# An antibody Fv against replication factor A protein 3

The starting design is an antibody Fv whose VH loops lie across a helix of its target, replication factor A protein 3 from Dothideomycetidae, while VL meets the adjoining loop. All structures and binding effects described here are computed, not measured.

Target sequence: MSEATPRITAPYLEQFSHRTVRILGKVRQIRGEMATIEAGGKIDLHLNKDCHLQNNHAFEFIGKVQQDLSVRVLASTDLGPEGSIDFNAIEAVVDATHRYHEIFYAKDE

Starting design: VH: EVQLVQSGAEVKKPGSSVKVSCKASGGIFGIYRISWVRQAPGQGLEWMGGIIPLPDSTNYAQKFQGRVTITADESTSTAYMELSSLRSEDTAVYYCARSDVLDLLNLNGLDSWGQGTLVTVSS VL: NFMLTQPHSVSESPGKTVTISCTRSSGSIGDAFVYWYQQRPGSAPTTVIYRYDKRPSGVPDRFSGSIDSSSNSASLTISGLKTEDEADYYCQSYDSSLSTFVFGGGTKLTVL

Predicted starting complex, target first:
Amino acid sequence: MSEATPRITAPYLEQFSHRTVRILGKVRQIRGEMATIEAGGKIDLHLNKDCHLQNNHAFEFIGKVQQDLSVRVLASTDLGPEGSIDFNAIEAVVDATHRYHEIFYAKDE
Amino acid sequence: EVQLVQSGAEVKKPGSSVKVSCKASGGIFGIYRISWVRQAPGQGLEWMGGIIPLPDSTNYAQKFQGRVTITADESTSTAYMELSSLRSEDTAVYYCARSDVLDLLNLNGLDSWGQGTLVTVSS
Amino acid sequence: NFMLTQPHSVSESPGKTVTISCTRSSGSIGDAFVYWYQQRPGSAPTTVIYRYDKRPSGVPDRFSGSIDSSSNSASLTISGLKTEDEADYYCQSYDSSLSTFVFGGGTKLTVL
């Protein structure tokens, strides 16, 4: 758990500046090598050549948070239709993992 | 491996309430969704609602809104479903079932089920 | 919100193939994944298909899932039918507008 890439939403970007994170998001706009996603707030992405984003799908991104709070994507995973995902539940769980840090980051794997 | 163990069968009178427990072992109880699904005799599965314990996030099917209360106790890793104002048509087997909310590749599957609790409502 | 409709019963002989349909009433079948559960009498359901067409570990490869956009349906196909496949089968999906789980009505499979 402590070695896993932390999962965050937009409100946590500043706390994780220069860190590698996991972000679940809905694709909102794709422009060349840039994209905007919704993930508890707006996040701007710098895509790489292997990103093949699809409208109306949810994606998990692994990426490095930049100083300007954009995220440079290292990997992307298509999670399928965004209607398959309970974003409210996931965002609530992500927030809880950061509020109750000792429970989730003290457990050895 | 997650295991879900439910409380024993109950016989209730119309107008009363029943509270069924579901004790989880394995995994991190606070971040899984525990759902309640019932099945009347000879009938299909019907989702009633669920809870994610740590954020205390609950959702209920519209049919049961106002009659069902789902709660969780972190210290005992146990979820509860209480159904009030019981009627004979509430006679059913009540299952708890688990979804791993953060398993984004499984996405809202009910991947572990309790053994079921028979609730009989008779006058 | 939407409903999932399954046939009430299907039957087929050992060794043959059966397909159980699950038709979505509104919106697209492609909008949310479909899961399939097997339930034997007196037992809790178990997953046989997740995410339209994936098998959990331990489920035989004769179980398969698919969707068809033109009929707005998902299907569970069981080939090489065995008598132990006799069970009730339920499809399930997720309604994001209500944050609820939706089950089909169930299909009783008889292997004769």
């Amino acid at each position: 758990m402590s070695e896993a890439t932390p999962r965050i939403t937009a409100p946590y970007l500043e706390q994780f500046s220069h860190r590698t994170v996991r972000i679940l998001g809905k694709v909102r706009q794709i422009r060349g090598e840039m994209a905007t996603i919704e993930a508890g707030g707006k996040i701007d992405l710098h895509l790489n050549k292997d990103c093949h984003l699809q409208n109306n799908h949810a994606f998990e991104f692994i990426g490095k948070v930049q100083q300007d709070l954009s995220v440079r994507v290292l990997a992307s995973t298509d999670l399928g239709p965004e209607g398959s995902i309970d974003f409210n539940a996931i965002e609530a769980v992500v927030d809880a993992t950061h509020r109750y840090h000792e429970i989730f980051y003290a457990k050895d794997e | 491996e997650v295991q879900l163990v439910q409380s024993g069968a109950e016989v209730k009178k119309p107008g009363s309430s029943v509270k069924v427990s579901c004790k989880a072992s394995g995994g991190i109880f606070g971040i899984y969704r525990i759902s309640w699904v019932r099945q009347a005799p000879g009938q299909g599965l019907e989702w009633m609602g669920g809870i994610i314990p740590l954020p205390d996030s609950t959702n209920y099917a519209q049919k049961f809104q106002g009659r069902v209360t789902i709660t969780a106790d972190e210290s005992t890793s146990t979820a509860y479903m209480e159904l009030s104002s019981l009627r004979s048509e509430d006679t059913a087997v009540y299952y708890c079932a688990r979804s791993d909310v953060l398993d984004l590749l499984n996405l809202n599957g009910l991947d572990s089920w309790g053994q079921g609790t028979l609730v009989t409502v008779s006058s | 919100n939407f409903m999932l409709t399954q046939p009430h019963s299907v039957s087929e002989s050992p060794g043959k193939t059966v397909t159980i349909s699950c038709t979505r009433s509104s919106g697209s079948i492609g909008d949310a994944f479909v899961y399939w559960y097997q339930q034997r009498p007196g037992s809790a359901p178990t997953t046989v298909i997740y995410r339209y067409d994936k098998r959990p570990s331990g489920v035989p490869d004769r179980f398969s899932g698919s969707i068809d956009s033109s009929s707005n349906s998902a299907s569970l196909t069981i080939s090489g039918l065995k008598t132990e496949d006799e069970a009730d089968y339920y499809c399930q999906s997720y309604d994001s507008s209500l944050s609820t789980f939706v089950f089909g009505g169930g299909t009783k499979l008889t292997v004769l």

Numbering is sequential along each chain. Binder residues carry the prefix VH or VL, and unprefixed residues belong to the target.

VH Ile31, Ile52, Leu54, Pro55, Val101 and Leu102 cover the target helix around Ala89, Ala92, Val93 and Ala96. VH Leu104 reaches the neighboring strands. In the target loop, Asp86 forms a salt bridge with VH Arg33 and a hydrogen bond with VL Tyr94. Each trial mutates the parent, meaning the best design so far, and is compared with it.

## CDR-H2 and CDR-L3

Q: VH Pro55 rests on Ala92 and Ala96, and VL Tyr94 hydrogen-bonds to Asp86. What does VH Pro55Ile + VL Tyr94His do?

A: Predicted affinity rises, and this variant becomes the parent. VH Ile55 contacts Ala92 and Val93, while VL His94 stays against Asp86 without the hydrogen bond. VH Ile52 loosens its hold on the helix, and VH Val101 leaves Ala89. Isoleucine plausibly suits this nonpolar surface, but this trial alone cannot separate the mutations.

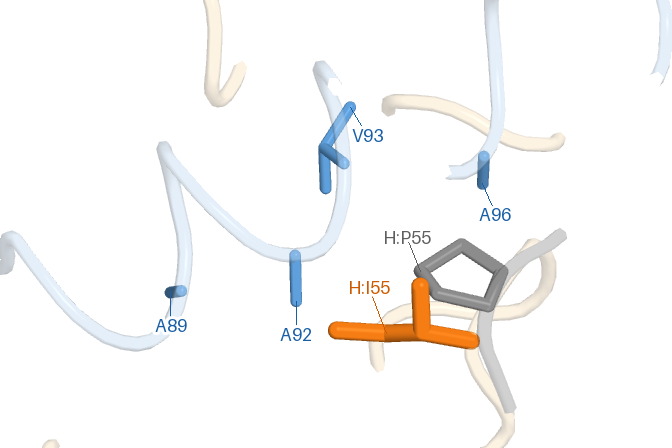
VH Pro55Ile beside Ala92, Val93 and Ala96, with the old side chain gray, the new one orange and target residues blue. Each close-up shows one of several predicted models, with close polar atoms joined by dashes; a bond that most other predictions lack is treated as absent in the text.

Q: VH Ile55 touches Ala92 and Val93, while VL Ser96 now touches Asp86 and hydrogen-bonds to the Gly83 backbone. How does VH Ile55Tyr + VL Ser96Asn fare?

A: It underperforms badly in silico, and the parent stays. No reliable bound arrangement emerges. Tyrosine may be too bulky against the helix, though either mutation could be responsible.

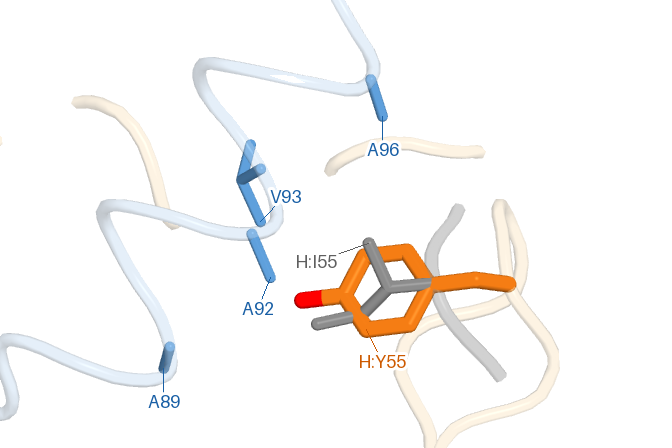
VH Ile55Tyr with Ala89, Ala92, Val93 and Ala96.

Q: VL His94 lies against Asp86. What happens with the reversion VL His94Tyr?

A: Predicted binding is about the same, so the parent keeps histidine. Tyrosine restores the hydrogen bond to Asp86, and VH Leu104 trades Arg7 for Glu60. Since either residue serves here, the earlier gain probably comes from VH Pro55Ile.

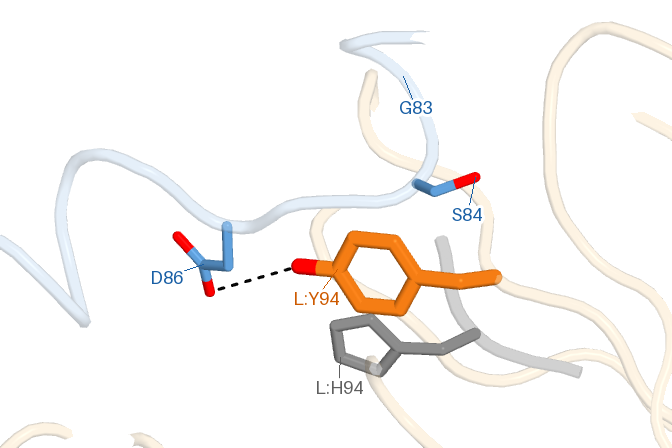
VL His94Tyr with Gly83, Ser84 and Asp86.

Q: VH Ile52 only grazes Ala89 and Val93, as VH Asn108 does Ser84. What follows from VH Ile52Phe + VH Asn108Asp?

A: The pair is predicted to destabilize the complex greatly and is dropped. VH Phe52 meets Ala89, and VH Asp108 still skims Ser84. The Fv shifts: VH Ile28 reaches Tyr100 and Ile103, and VH Leu54 reaches Ala92, but VH Ile31 and VH Ile55 lose their helix contacts. The larger ring may force this shift, though the new charge could also contribute.

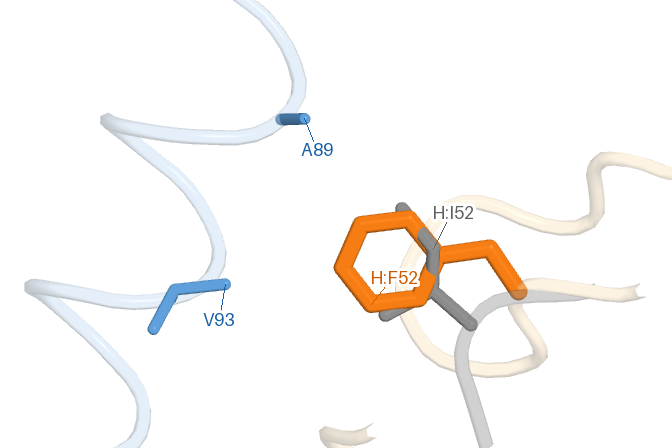
VH Ile52Phe with Ala89 and Val93.

## The helix face and the interface rim

Q: VH Val101 sits on Ile90 and Val93. What does VH Val101Ile change?

A: Predicted affinity holds steady, and valine stays. Isoleucine touches the same residues, suggesting that its extra carbon fits but adds little.

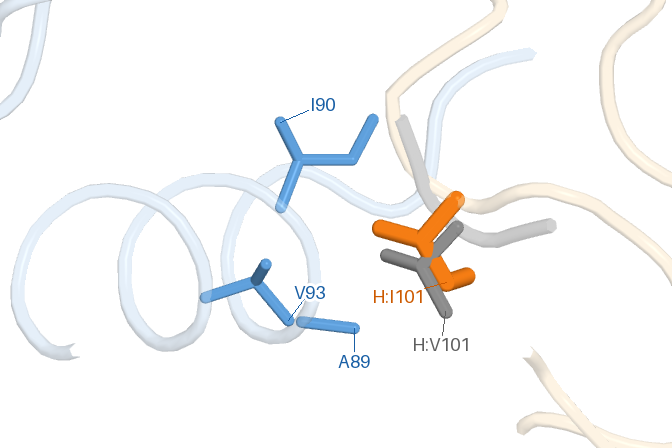
VH Val101Ile with Ala89, Ile90 and Val93.

Q: In the parent, VL Ser99 hydrogen-bonds to Asp86. How does VL Ser99Asn compare?

A: It roughly matches the parent in silico and is not kept. Asparagine only brushes Asp86, while VH Leu104 gains contact with Glu60. The serine's hydrogen bond appears dispensable in this setting.

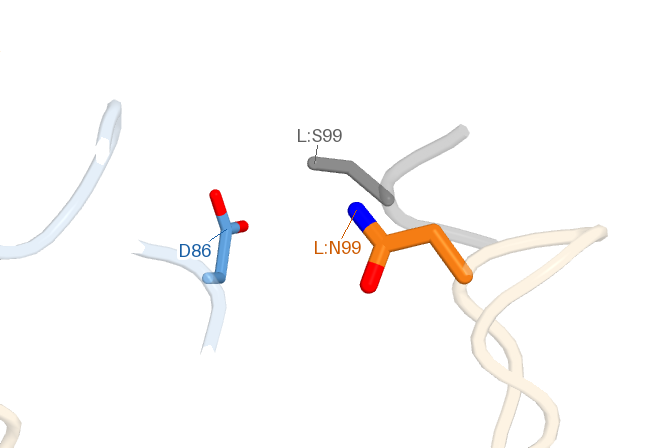
VL Ser99Asn with Asp86.

Q: VL Phe33 leans on Ser84. What is the effect of VL Phe33Arg?

A: The mutation is predicted to improve binding and is carried forward. Arginine makes only glancing contact with Leu79 and Ile85, and VH Leu104 picks up Glu60. These contacts do not readily explain the gain. One possibility is that a positive charge suits a region containing Glu60, Asp78 and Asp86.

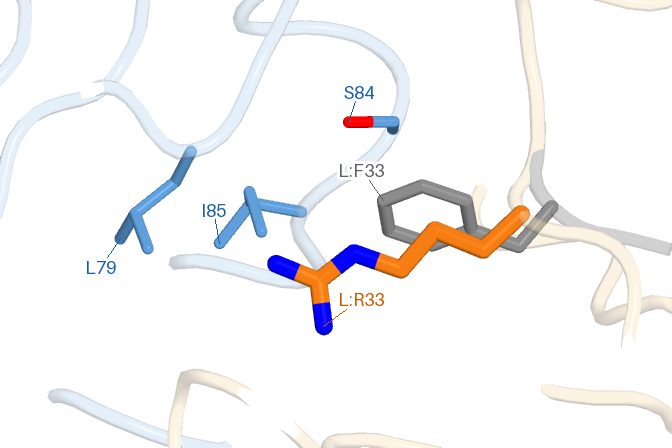
VL Phe33Arg with Leu79, Ser84 and Ile85.

Q: VH Ile28 now contacts Phe104. What comes of VH Ile28Val?

A: Predicted affinity is essentially unchanged, and isoleucine remains. Valine has no consistent target contact, so touching Phe104 seems to contribute little.

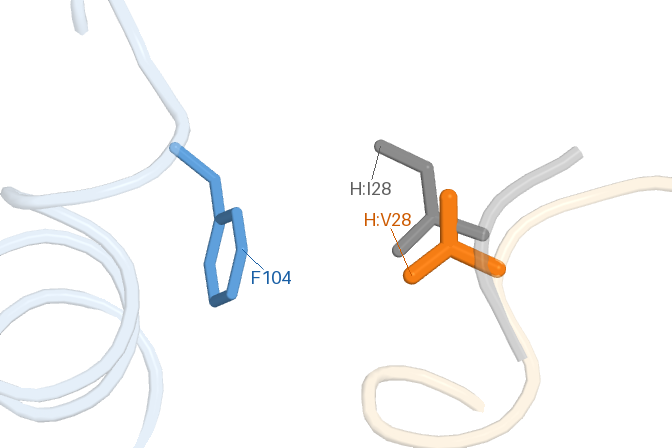
VH Ile28Val with Phe104.

Q: VL Arg51 has no lasting target contact, and VL Ser96 now hydrogen-bonds to the Ser84 backbone. What does VL Arg51Lys + VL Ser96Met do?

A: Predicted affinity falls, so neither is kept. VL Lys51 grazes Asp78, and VL Met96 lies across Ser84, Ile85 and Asp86 without the backbone bond. VH Val101 loses Val93, and VL Ser99 loses its bond to Asp86. Methionine may crowd the loop, although its effect is not isolated.

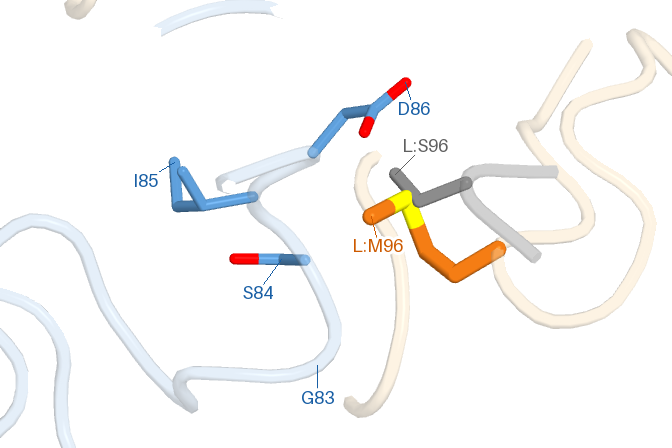
VL Ser96Met with Gly83, Ser84, Ile85 and Asp86.

## The VH loops against the strands and helix

Q: VH Leu104 nestles among Arg7, Leu24, Glu60, Leu79 and Ile90. How does VH Leu104Asn fare?

A: It is predicted to impair binding severely, and leucine stays. Asparagine hydrogen-bonds to Glu60 and retains Leu79 but gives up the other packing. VL Arg51 gains a bond to the Asp78 backbone, while VH Val101 loses Val93. The new polar bonds apparently cannot repay the loss of hydrophobic packing in this largely nonpolar pocket.

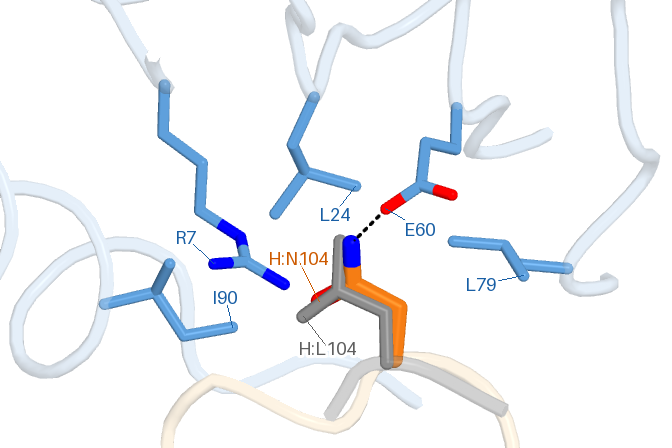
VH Leu104Asn with Arg7, Leu24, Glu60, Leu79 and Ile90.

Q: VH Leu102 touches Val93, and its backbone hydrogen-bonds to Arg7. What happens with VH Leu102Ile?

A: The variant underperforms in silico and is set aside. Isoleucine keeps both interactions and adds Ile90, so the contacts do not explain the result. Branching closer to the backbone might strain the loop.

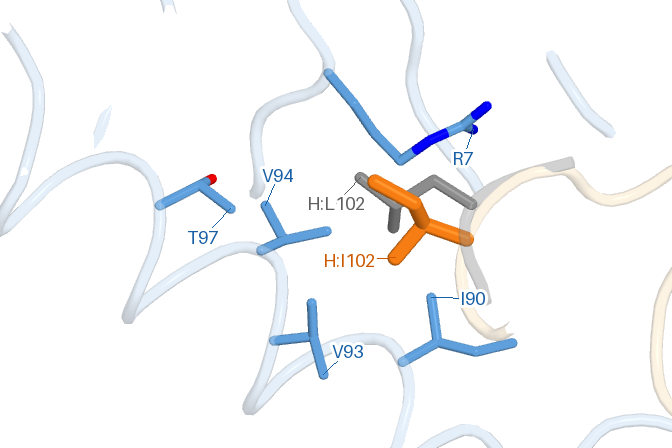
VH Leu102Ile with Arg7, Ile90 and Val93.

Q: VH Ile28 meets Phe104, and VH Ile55 meets Ala92 and Val93. What follows from VH Ile28Phe + VH Ile55Phe?

A: Predicted affinity falls sharply, leaving the parent in place. The Fv cannot be placed on the target with confidence. This echoes the trial containing VH Ile55Tyr and suggests that rings fit poorly there, but both trials include another mutation.

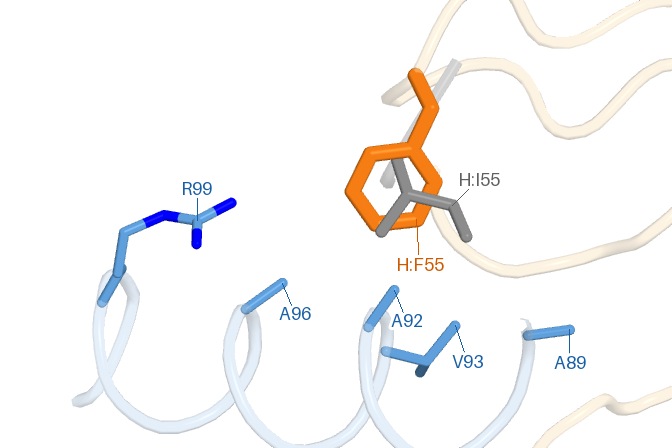
VH Ile55Phe with Ala92, Val93, Ala96 and Arg99.

## The target loop around Asp86

Q: VL Ser96 hydrogen-bonds to the Ser84 backbone. What does VL Ser96Arg do?

A: It is predicted to destabilize the complex, so serine stays. Arginine bonds to the Ile85 backbone instead, VL Arg33 gains a bond to the Leu79 backbone, and VL Ser99 loses its bond to Asp86. That loss is tolerated in VL Ser99Asn, so side-chain size is a likelier cause, consistent with the asparagine and methionine variants of VL Ser96.

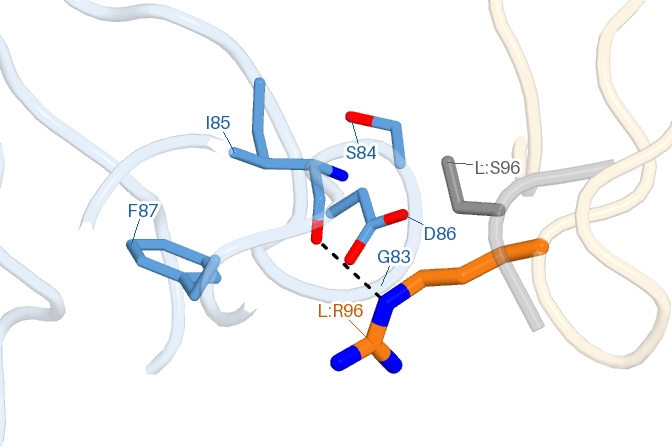
VL Ser96Arg with Ser84, Ile85, Asp86 and Phe87.

Q: VH Arg33 now only skims Asp86 and Ala89, and VL Asp31 brushes Gly83 and Ser84. How does VH Arg33Asp + VL Asp31Leu compare?

A: The pair underperforms by a wide margin in silico and is discarded. There is no dependable bound structure to inspect. Reversing a positive charge near Asp86 could cause repulsion, but the VL mutation may share the blame.

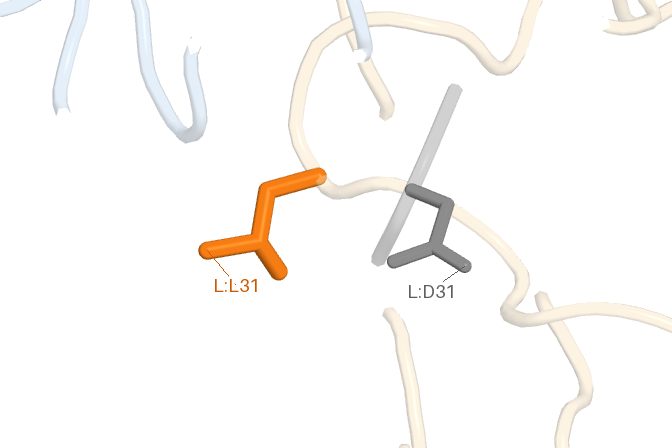
VL Asp31Leu, with the variant laid onto the parent's pose and no target residue close enough to draw.

Q: VH Leu107 rests against Ile85 and Ile90. What is the effect of VH Leu107His?

A: Histidine is predicted to stabilize the complex and is kept. It contacts Ile85 and Asp86 and hydrogen-bonds to the Asp86 backbone. VH Val101 regains Ala89, and VL Arg33 touches Ser84 and bonds to the Leu79 backbone. Meanwhile, VH Leu102 loses its bond to Arg7, and VH Leu104 leaves Arg7 and Ile90. A ring that can both pack and hydrogen-bond likely suits this boundary between nonpolar side chains and exposed backbone.

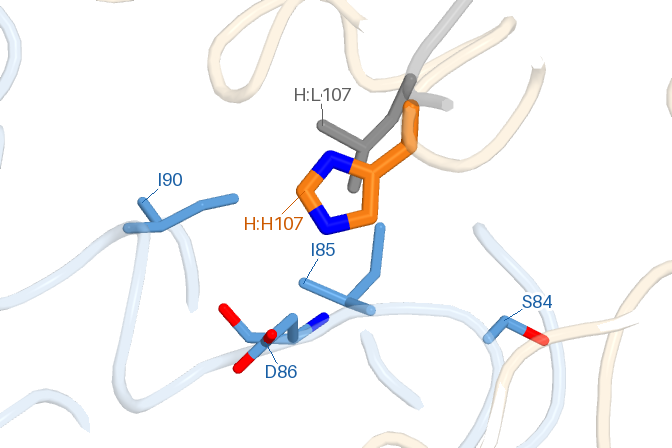
VH Leu107His with Ser84, Ile85, Asp86 and Ile90.

## The whole interface

The best design carries VH Pro55Ile + VH Leu107His + VL Phe33Arg + VL Tyr94His, and it far outperforms the starting design in silico.

Final design: VH: EVQLVQSGAEVKKPGSSVKVSCKASGGIFGIYRISWVRQAPGQGLEWMGGIIPLIDSTNYAQKFQGRVTITADESTSTAYMELSSLRSEDTAVYYCARSDVLDLLNHNGLDSWGQGTLVTVSS VL: NFMLTQPHSVSESPGKTVTISCTRSSGSIGDARVYWYQQRPGSAPTTVIYRYDKRPSGVPDRFSGSIDSSSNSASLTISGLKTEDEADYYCQSHDSSLSTFVFGGGTKLTVL

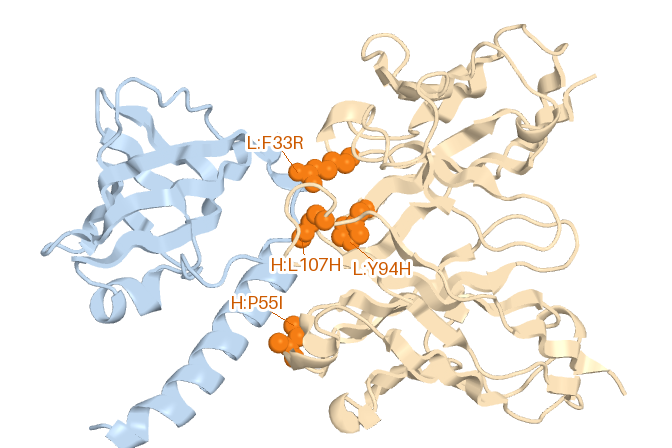
The final complex, with the target pale blue, the binder pale orange and side chains that differ from the start as orange spheres.

The predictions favor aliphatic side chains over the target's helix and strands. Leucine suits VH 104, against Leu24 and Leu79, and is preferred to isoleucine at VH 102. Isoleucine suits VH 55, over Ala92 and Val93, while VH 101 accepts valine or isoleucine.

Along the stretch from Leu79 to Asp86, they favor polar side chains that can bond to the backbone: histidine at VH 107, arginine at VL 33 and a small serine at VL 96. VH 28, VL 94 and VL 99 each tolerate a conservative swap.

The predictions argue against a polar residue such as asparagine at VH 104 and against bulk at VL 96. Less certainly, because the evidence comes from paired mutations, they also discourage aromatic rings at VH 52 or VH 55 and a negative charge at VH 33 or VH 108.